# Minibinder mutations against a bacterial RNA polymerase alpha C-terminal domain protein

The target is a DNA-directed RNA polymerase subunit alpha C-terminal domain-containing protein from Burkholderiaceae.

Target sequence: MRIVIETTGELADLARARNAIDAMLAPRAVRVESPESIKARGVSTLALSPRTFNLLAQSEVLSVADLCRRTRADLLRIPNFGRGALNEVTAALAARGLCLASGTGGRDE

Starting binder sequence: SISLEEADREAKEILRALKKAPISENQRIVDRAIRVIAELMRQFREALEKGDEELADKVESMLEVWSNLIRPMEYIIRQKRRNAQ

The predicted pose of the binder on its target:
């Protein structure tokens, strides 16, 4: 299959930047993961579909810690974020021993 | 040089800036992101050359944040192109 490859422009520049970061960081190997270490990592380290990841990033949910501060209701208010995306997030957090914020605490304030 | 606090502030604003801007501004905003990334990469290399592992770890974490922004930026650019067609 032949795919039109963009070699100039915004998308090409971003792809090169991502590849450069990946190449620079690859030699340092994965560190031992504590709960605090996991929360400092980007949401991309969770097993999420690209669509769900993009929706989270658009709402400025960039780290796992950011995600853990959101309730189910907060996430469902994100445009196009449905129950499928919520199930992905919940399962991904649970796999790391984490969960979303409680929907009962302080939500009306 | 850019501080880690400035890089973090930029990271939290870059997607909003890209969403709000017209398509004609996409390259300028992407260039902004690339300049931040390039500076972080320079700081990472310098930290490693000096043996400053604490700084290298902090810069590495910020580079991870910026790496994670790239797919969302691509998504926004593609959506803007679709909406303009």
């Amino acid at each position: 299959m032949r795919i039109v490859i963009e070699t100039t422009g915004e998308l090409a520049d971003l792809a090169r930047a991502r590849n450069a970061i990946d190449a620079m960081l690859a030699p340092r190997a994965v560190r031992v993961e504590s709960p605090e270490s996991i929360k400092a990592r980007g949401v991309s380290t969770l097993a999420l579909s690209p669509r769900t990841f993009n929706l989270l990033a658009q709402s400025e949910v960039l780290s796992v810690a950011d995600l853990c501060r959101r309730t189910r209701a907060d996430l469902l208010r994100i445009p196009n974020f449905g129950r499928g995306a919520l199930n992905e997030v919940t399962a991904a957090l649970a796999a790391r021993g984490l969960c979303l914020a409680s929907g009962t605490g302080g939500r009306d304030e | 040089s850019i501080s880690l606090e400035e890089a973090d502030r930029e990271a939290k604003e870059i997607l909003r800036a890209l969403k709000k801007a017209p398509i004609s501004e996409n390259q300028r905003i992407v260039d902004r992101a690339i300049r931040v990334i390039a500076e972080l990469m320079r700081q990472f290399r310098e930290a490693l050359e000096k043996g400053d592992e604490e700084l290298a770890d902090k810069v590495e974490s910020m580079l991870e944040v910026w790496s994670n922004l790239i797919r969302p930026m691509e998504y926004i650019i593609r959506q803007k192109r679709r909406n303009a067609q």

All structures and effects on binding described here are computed, and none has been measured experimentally.

## The middle of binder helix 3

The first mutant combines S61->N and N68->F, two helix 3 positions with no steady target contact. It is predicted to bind more tightly and becomes the parent sequence. N61 hydrogen-bonds to target R31 and rests against A40 and R41, while the F68 ring lies among target V43, S44, F53 and L62. Binder helix 1 also gains contacts, including a salt bridge from K12 to target D66. The broader interface probably explains the gain, though neither mutation is tested alone.

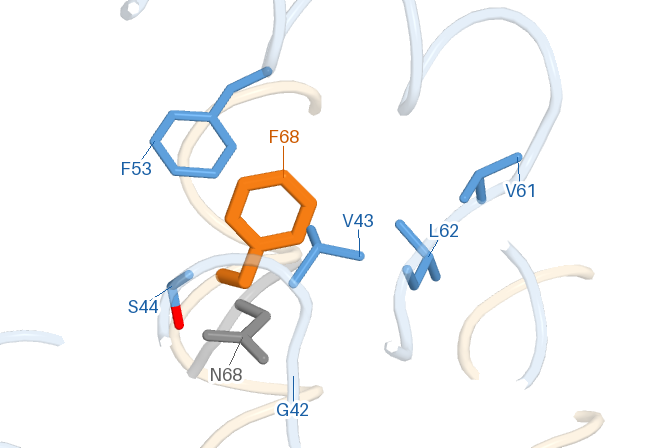
N68->F beside target V43, S44, F53 and L62, with the old side chain gray, the new one orange and target residues blue. In every panel, a dashed line is a polar contact in that particular model; the text follows the consensus of the predictions, so the two can differ.

The next mutant carries E60->Q and F68->E. Binder E60 forms salt bridges with target R28 and R31, and F68 occupies the patch around target F53. Predicted binding is essentially unchanged, so the parent sequence stays. Q60 hydrogen-bonds to R28, and E68 still reaches target S44 and F53. Unless the effects offset each other, neither the charge at 60 nor the ring at 68 is indispensable.

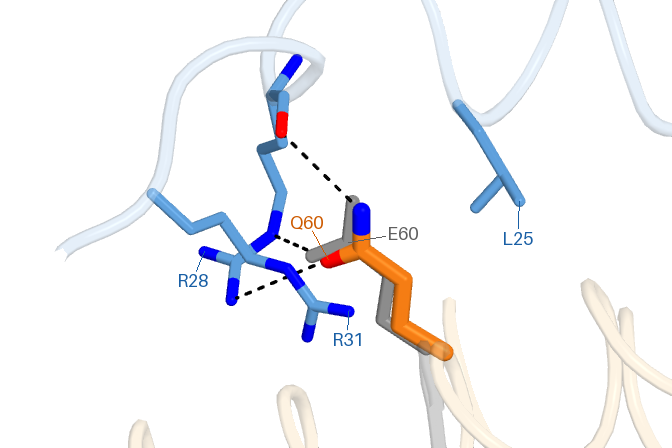
E60->Q with target L25, R28 and R31.

L63->Y and E74->I alter a leucine that lies against target I21 and L25 and a glutamate that touches target L11 and L14 and pairs with R18. This mutant is expected to be a much weaker binder and is discarded. It has no reliable modelled placement, so new contacts cannot be read. Tyrosine may fit the leucine's site poorly, and isoleucine cannot form the salt bridge.

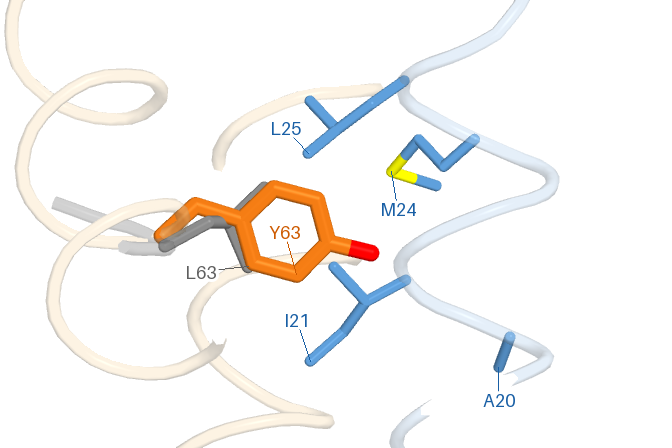
L63->Y with target A20, I21, M24 and L25.

A11->L, R16->H, R45->H and E60->D span all three binder helices. A11 grazes target L62, R16 pairs with the target's E60, R45 lies against target M24, and the binder's E60 pairs with target R28 and R31. Predicted binding is sharply reduced, and the parent sequence is retained. With the complex unresolved, no single mutation can be blamed, although trading arginines for shorter, mostly neutral histidines could cost both reach and charge.

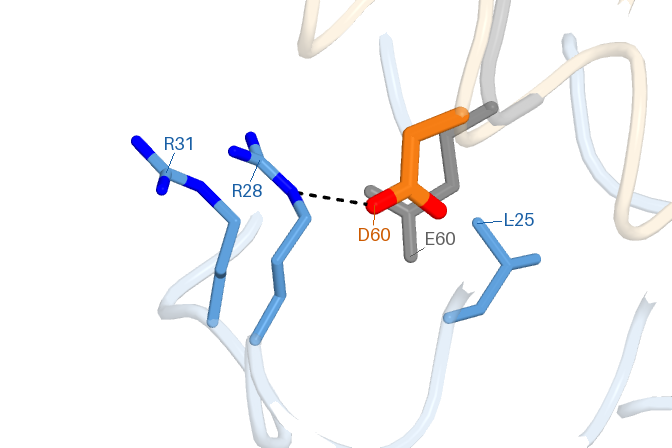
E60->D with target L25, R28 and R31.

## Around binder positions 64 and 65

E49->A changes a helix 2 residue with no lasting target contact, and V65->I changes one that touches target S63. The mutant is predicted to bind more tightly, and both mutations are carried forward. A49 stays clear of the target and I65 still meets S63, so the contacts offer little explanation. The extra carbon of isoleucine may fill the space slightly more completely.

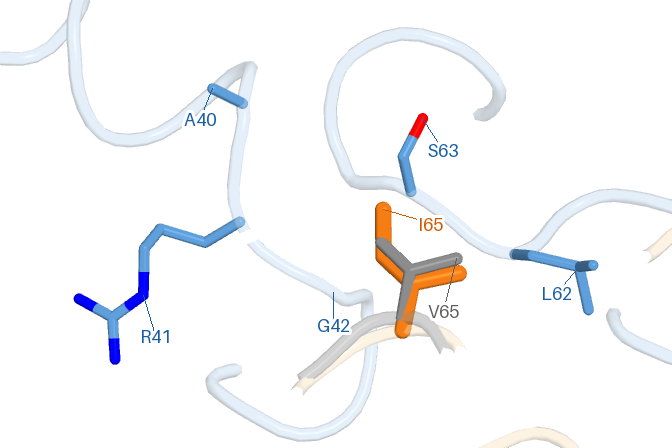
V65->I with target A40, R41, G42, L62 and S63.

E64->R is paired with the reversion I65->V. E64 forms a salt bridge with target R41 and a hydrogen bond to the G42 backbone, while I65 touches target S63. Predicted binding is reduced, and neither mutation is kept. R64 meets target L25 but places a positive charge near R41, V65 now contacts target A40, and binder K12 loses its bridge to target D66. Replacing attraction with repulsion is a plausible cause.

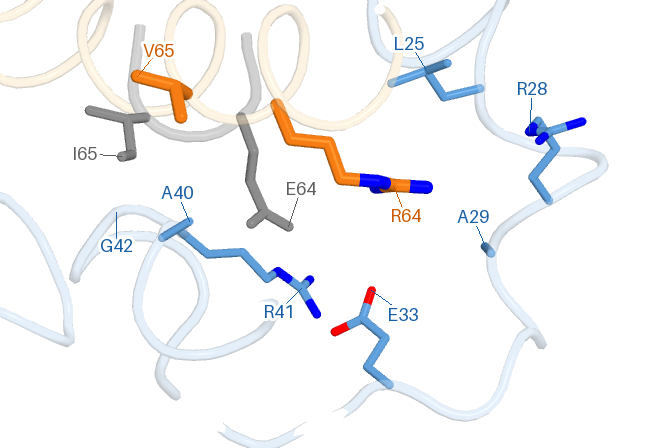
E64->R and I65->V with target L25, R28, A40, R41 and G42.

Another mutant combines L15->V, E64->D, E74->D and R78->Q. L15 touches target L62, E64 engages target R41 and G42, E74 meets target L11, L14 and R18, and R78 brushes target L11. It is expected to be a weaker binder and is set aside. D64 keeps the R41 salt bridge but loses the backbone hydrogen bond, D74 retains only L11, and V15 shifts to target Q58. The shorter side chains apparently lack reach, even where charge is conserved.

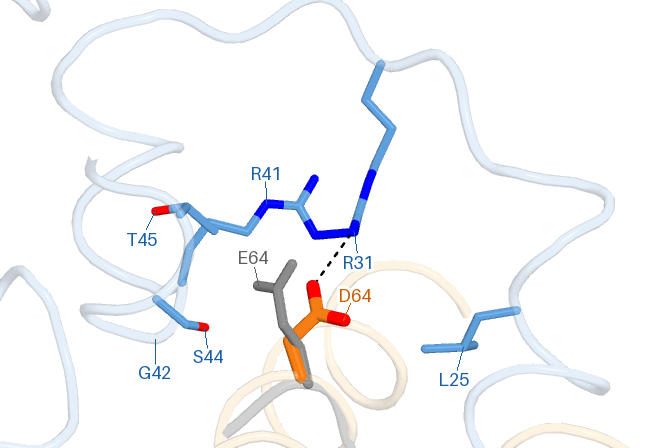
E64->D with target R31, R41, G42 and S44.

## Facing the target helix from L14 to M24

A56->L and I70->L modify an alanine without steady target contact and an isoleucine lying against target L14, A17 and R18. Predicted binding stays about the same, as does the parent sequence. L56 reaches target R28, while L70 keeps A17 and R18 but loses L14. These small changes may cancel, or each may matter little.

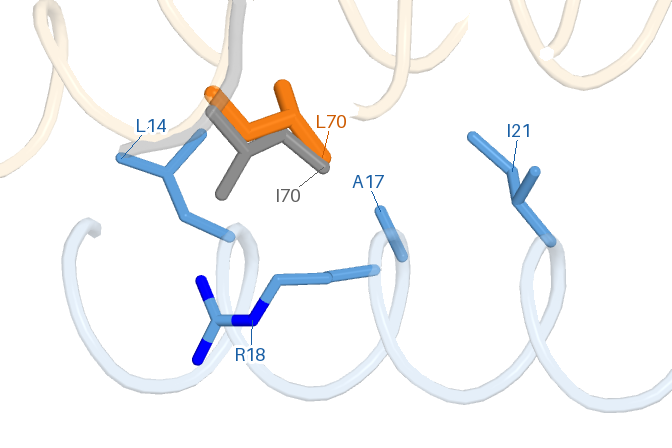
I70->L with target L14, A17, R18 and I21.

I34->Y, M41->A, I65->H and I70->W replace nonpolar side chains. On the target, I34 touches D13, M41 covers A20 and M24, I65 meets S63, and I70 lies along L14, A17 and R18. The mutant is predicted to bind far more weakly and is dropped. No dependable binding geometry emerges. Bulky rings may crowd the interface while alanine leaves a gap, but their effects cannot be separated.

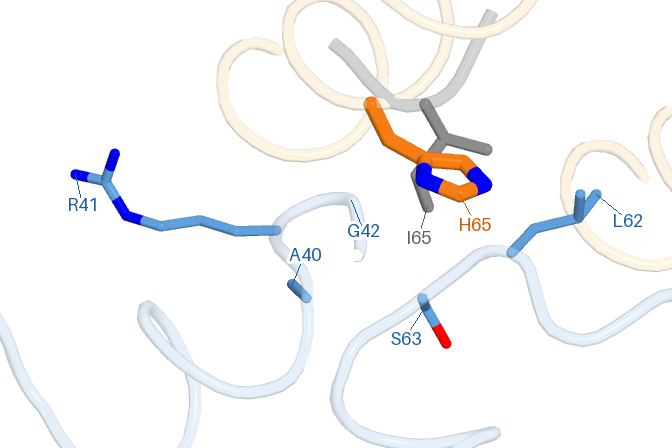
I65->H with target A40, R41, G42, L62 and S63.

A11->M and L63->V change the alanine that skims target L62 and the leucine against target I21 and L25. Predicted binding falls steeply, leaving the parent sequence in place. The binder's position on the target is again uncertain. Both mutants that enlarge A11 fare badly, as do both that replace L63, suggesting tight steric requirements. This mutant alters both sites, so either could be responsible.

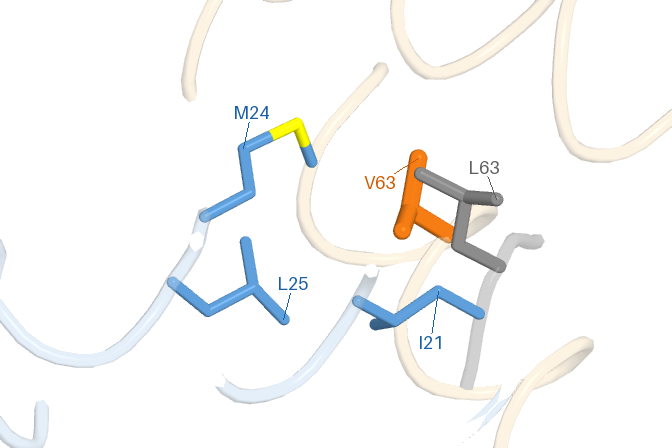
L63->V with target I21, M24 and L25.

## Binder helix 1 and the charged margins

K12->Q and K19->L remove two lysines from helix 1. K12 touches target E60 and pairs with D66, close to the like-charged R69, and K19 hydrogen-bonds to the backbone of target Q58. A much weaker binder is expected, and the mutations are not adopted. Q12 makes no steady contact, L19 settles against target A57 and L62, and the binder shifts. New salt bridges from binder R16 and K20 apparently do not compensate, so the lysines may help position the helix.

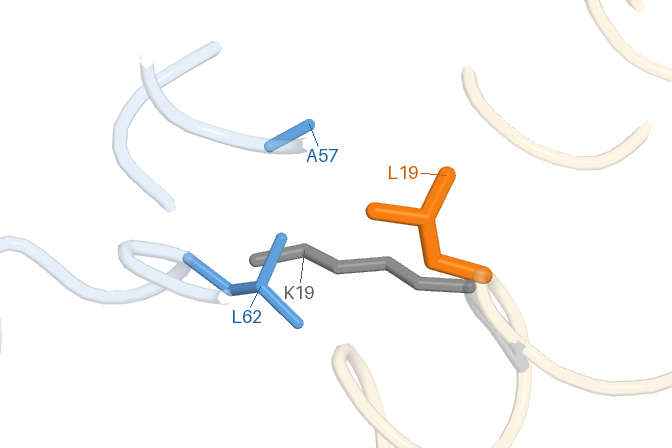
K19->L with target A57 and L62, the old binder overlaid on the new pose.

E60->A and S67->A place alanines in helix 3. Binder E60 touches target L25 and pairs with R28 and R31, and S67 lies against target I21. Predicted binding is improved, making this the new parent sequence. A60 only brushes L25 and R28, while A67 keeps the I21 contact. Alanine favors helices and may suit the nonpolar I21 better than serine does. As the glutamine mutant suggested, the salt bridges at 60 appear dispensable.

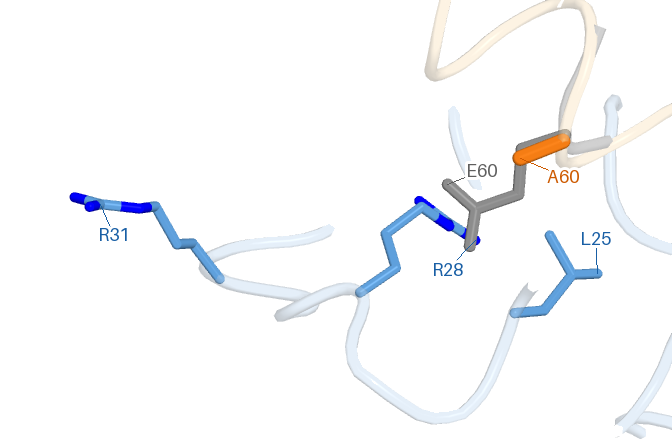
E60->A with target L25, R28 and R31.

In the R45->S and N61->E mutant, the residues replaced touch target M24 and A40, respectively. It is predicted to bind much more weakly and is rejected. S45 keeps only a faint contact with M24, E61 grazes target R31 without forming a salt bridge, and binder K12 loses target E60 and D66. Lost coverage of M24 and a loosened helix 1 may both contribute.

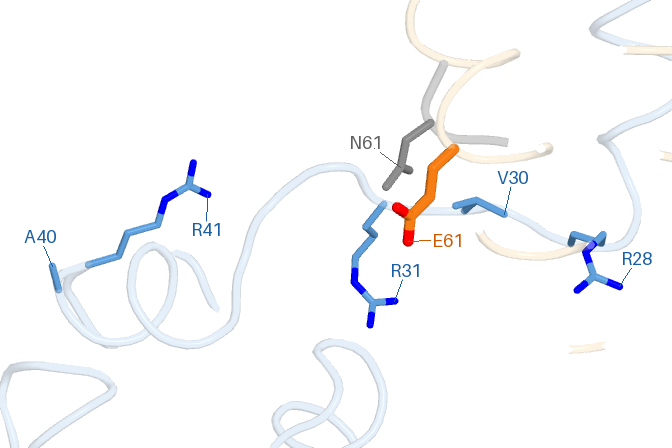
N61->E with target R28, R31, A40 and R41.

K12->H and D57->L alter the binder's partners in salt bridges to target D66 and R28, respectively. Predicted binding is reduced, so the parent sequence stands. H12 touches target E60 and L62 and hydrogen-bonds to D66, whereas L57 has no lasting contact. The lost charge pairs are a likely cause, consistent with the decline in the mutant containing Q12.

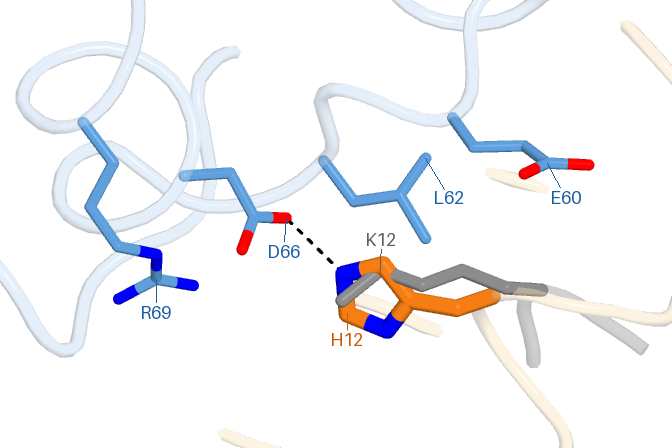
K12->H with target E60, L62, D66 and R69.

D57->Q and R81->Q neutralize the aspartate paired with target R28 and an arginine that pairs with target E10 and touches L11. No clear change in binding is predicted, and the mutations are not carried forward. Q57 hydrogen-bonds to R28, while Q81 just reaches L11. A polar contact may suffice at 57, and the bridge at 81 seems to add little.

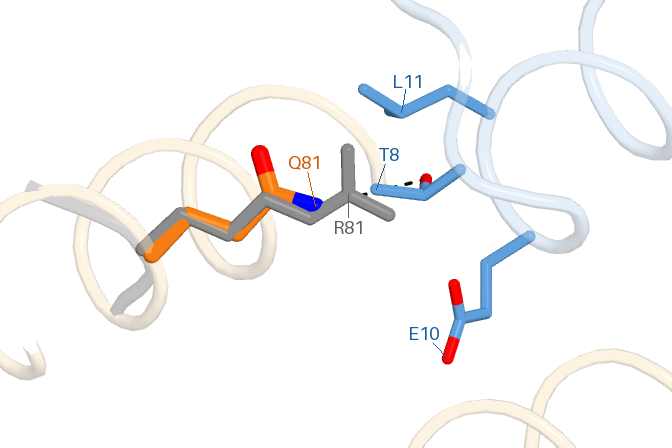
R81->Q with target T8, E10 and L11.

## Binder helix 2 and neighboring helix 3 positions

D31->N, I37->V, L48->E and P72->T are introduced together. D31 sits near the like-charged target D13, I37 touches target I21, L48 has no steady contact, and P72 meets target A57. The mutant is expected to be a stronger binder and becomes the parent sequence. E48 forms a salt bridge with target R28, N31 removes the repulsion, and V37 and T72 preserve their predecessors' contacts. Better charge matching and the removal of a proline from helix 3 could both help.

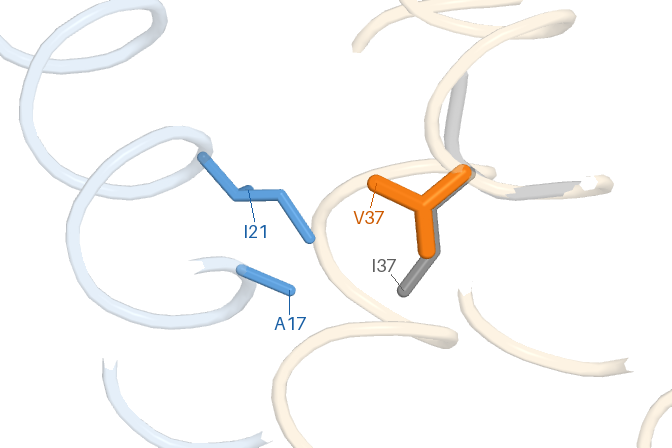
I37->V with target A17 and I21.

The following mutant carries Q27->R, D57->E, N61->G and T72->V. On the target, Q27 touches E10 and hydrogen-bonds to D13, D57 pairs with R28, N61 engages R31 and A40, and T72 meets A57. It is predicted to bind more weakly and is not retained. R27 forms a salt bridge with D13, E57 switches to R31, and V72 still touches A57. G61 loses the R31 hydrogen bond and may destabilize its helix, possibly outweighing the added charge pair.

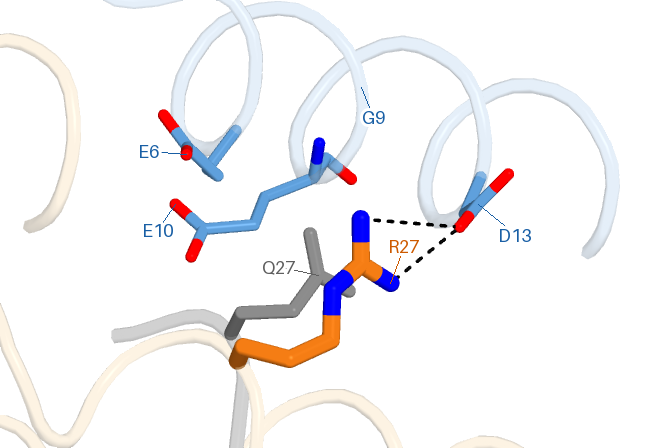
Q27->R with target E6, G9, E10 and D13.

Q27->H, F44->L and Y75->N change the glutamine at target E10 and D13, a phenylalanine against target M24 and R28, and a tyrosine that skims target N54 and Q58. Predicted binding is improved, and all three are kept. H27 touches only E10, L44 preserves the phenylalanine's contacts, and N75 hydrogen-bonds to N54. Binder L63 also regains target L25. The smaller side chains may allow closer seating, though none is tested alone.

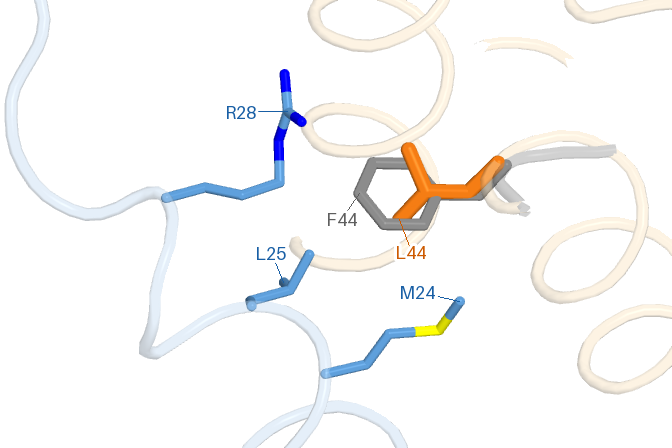
F44->L with target M24, L25 and R28.

## The interface as a whole

This last mutant is the best design overall, with a confidently modelled interface, and is predicted to bind far more tightly than the starting binder.

Final binder sequence: SISLEEADREAKEILRALKKAPISENHRIVNRAIRVVAELMRQLREAEAKGDEELADKVANMLEIWAFLIRTMENIIRQKRRNAQ

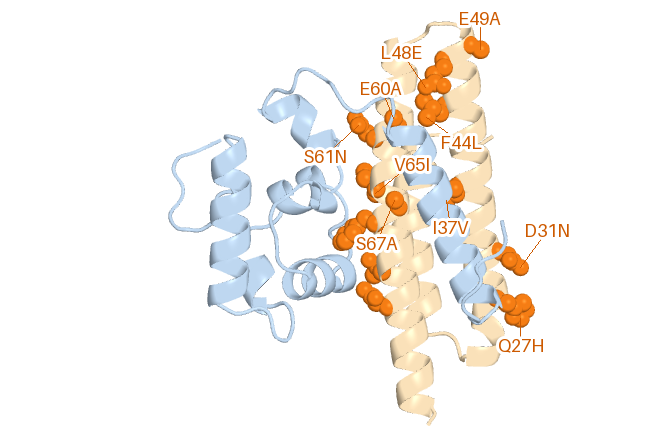
The final complex, with the target pale blue, the binder pale orange and side chains that differ from the start as orange spheres.

Because mutations are always combined, preferences at single positions are inferences. The predictions favor a nonpolar face against target L14, A17, A20, I21, M24 and L25, supplied by binder V30, V37, M41, L44, L63, A67, I70 and M73. Leucine is preferred at 63, while 70 appears to accept leucine as well as isoleucine. Binder F68 covers the patch around target F53 and L62, although a mutant with glutamate there is predicted to bind comparably. Isoleucine is favored at 65, and a long side chain at 45 beside target M24.

Around this face, the predictions favor binder K12 and R16 opposite target D66 and E60, and full-length glutamates at 64 and 74 opposite target R41 and R18. Target R28 is well matched by binder E48 and an aspartate or glutamine at 57. Asparagines at binder 61 and 75 supply hydrogen bonds to target R31 and N54, while the salt bridges from binder 60 and 81 appear optional.

The predictions argue against enlarging binder A11, adding bulky rings along the target helix, shortening the key glutamates, removing the helix 1 lysines, placing glycine or glutamate at 61, and setting a positive charge opposite target R41.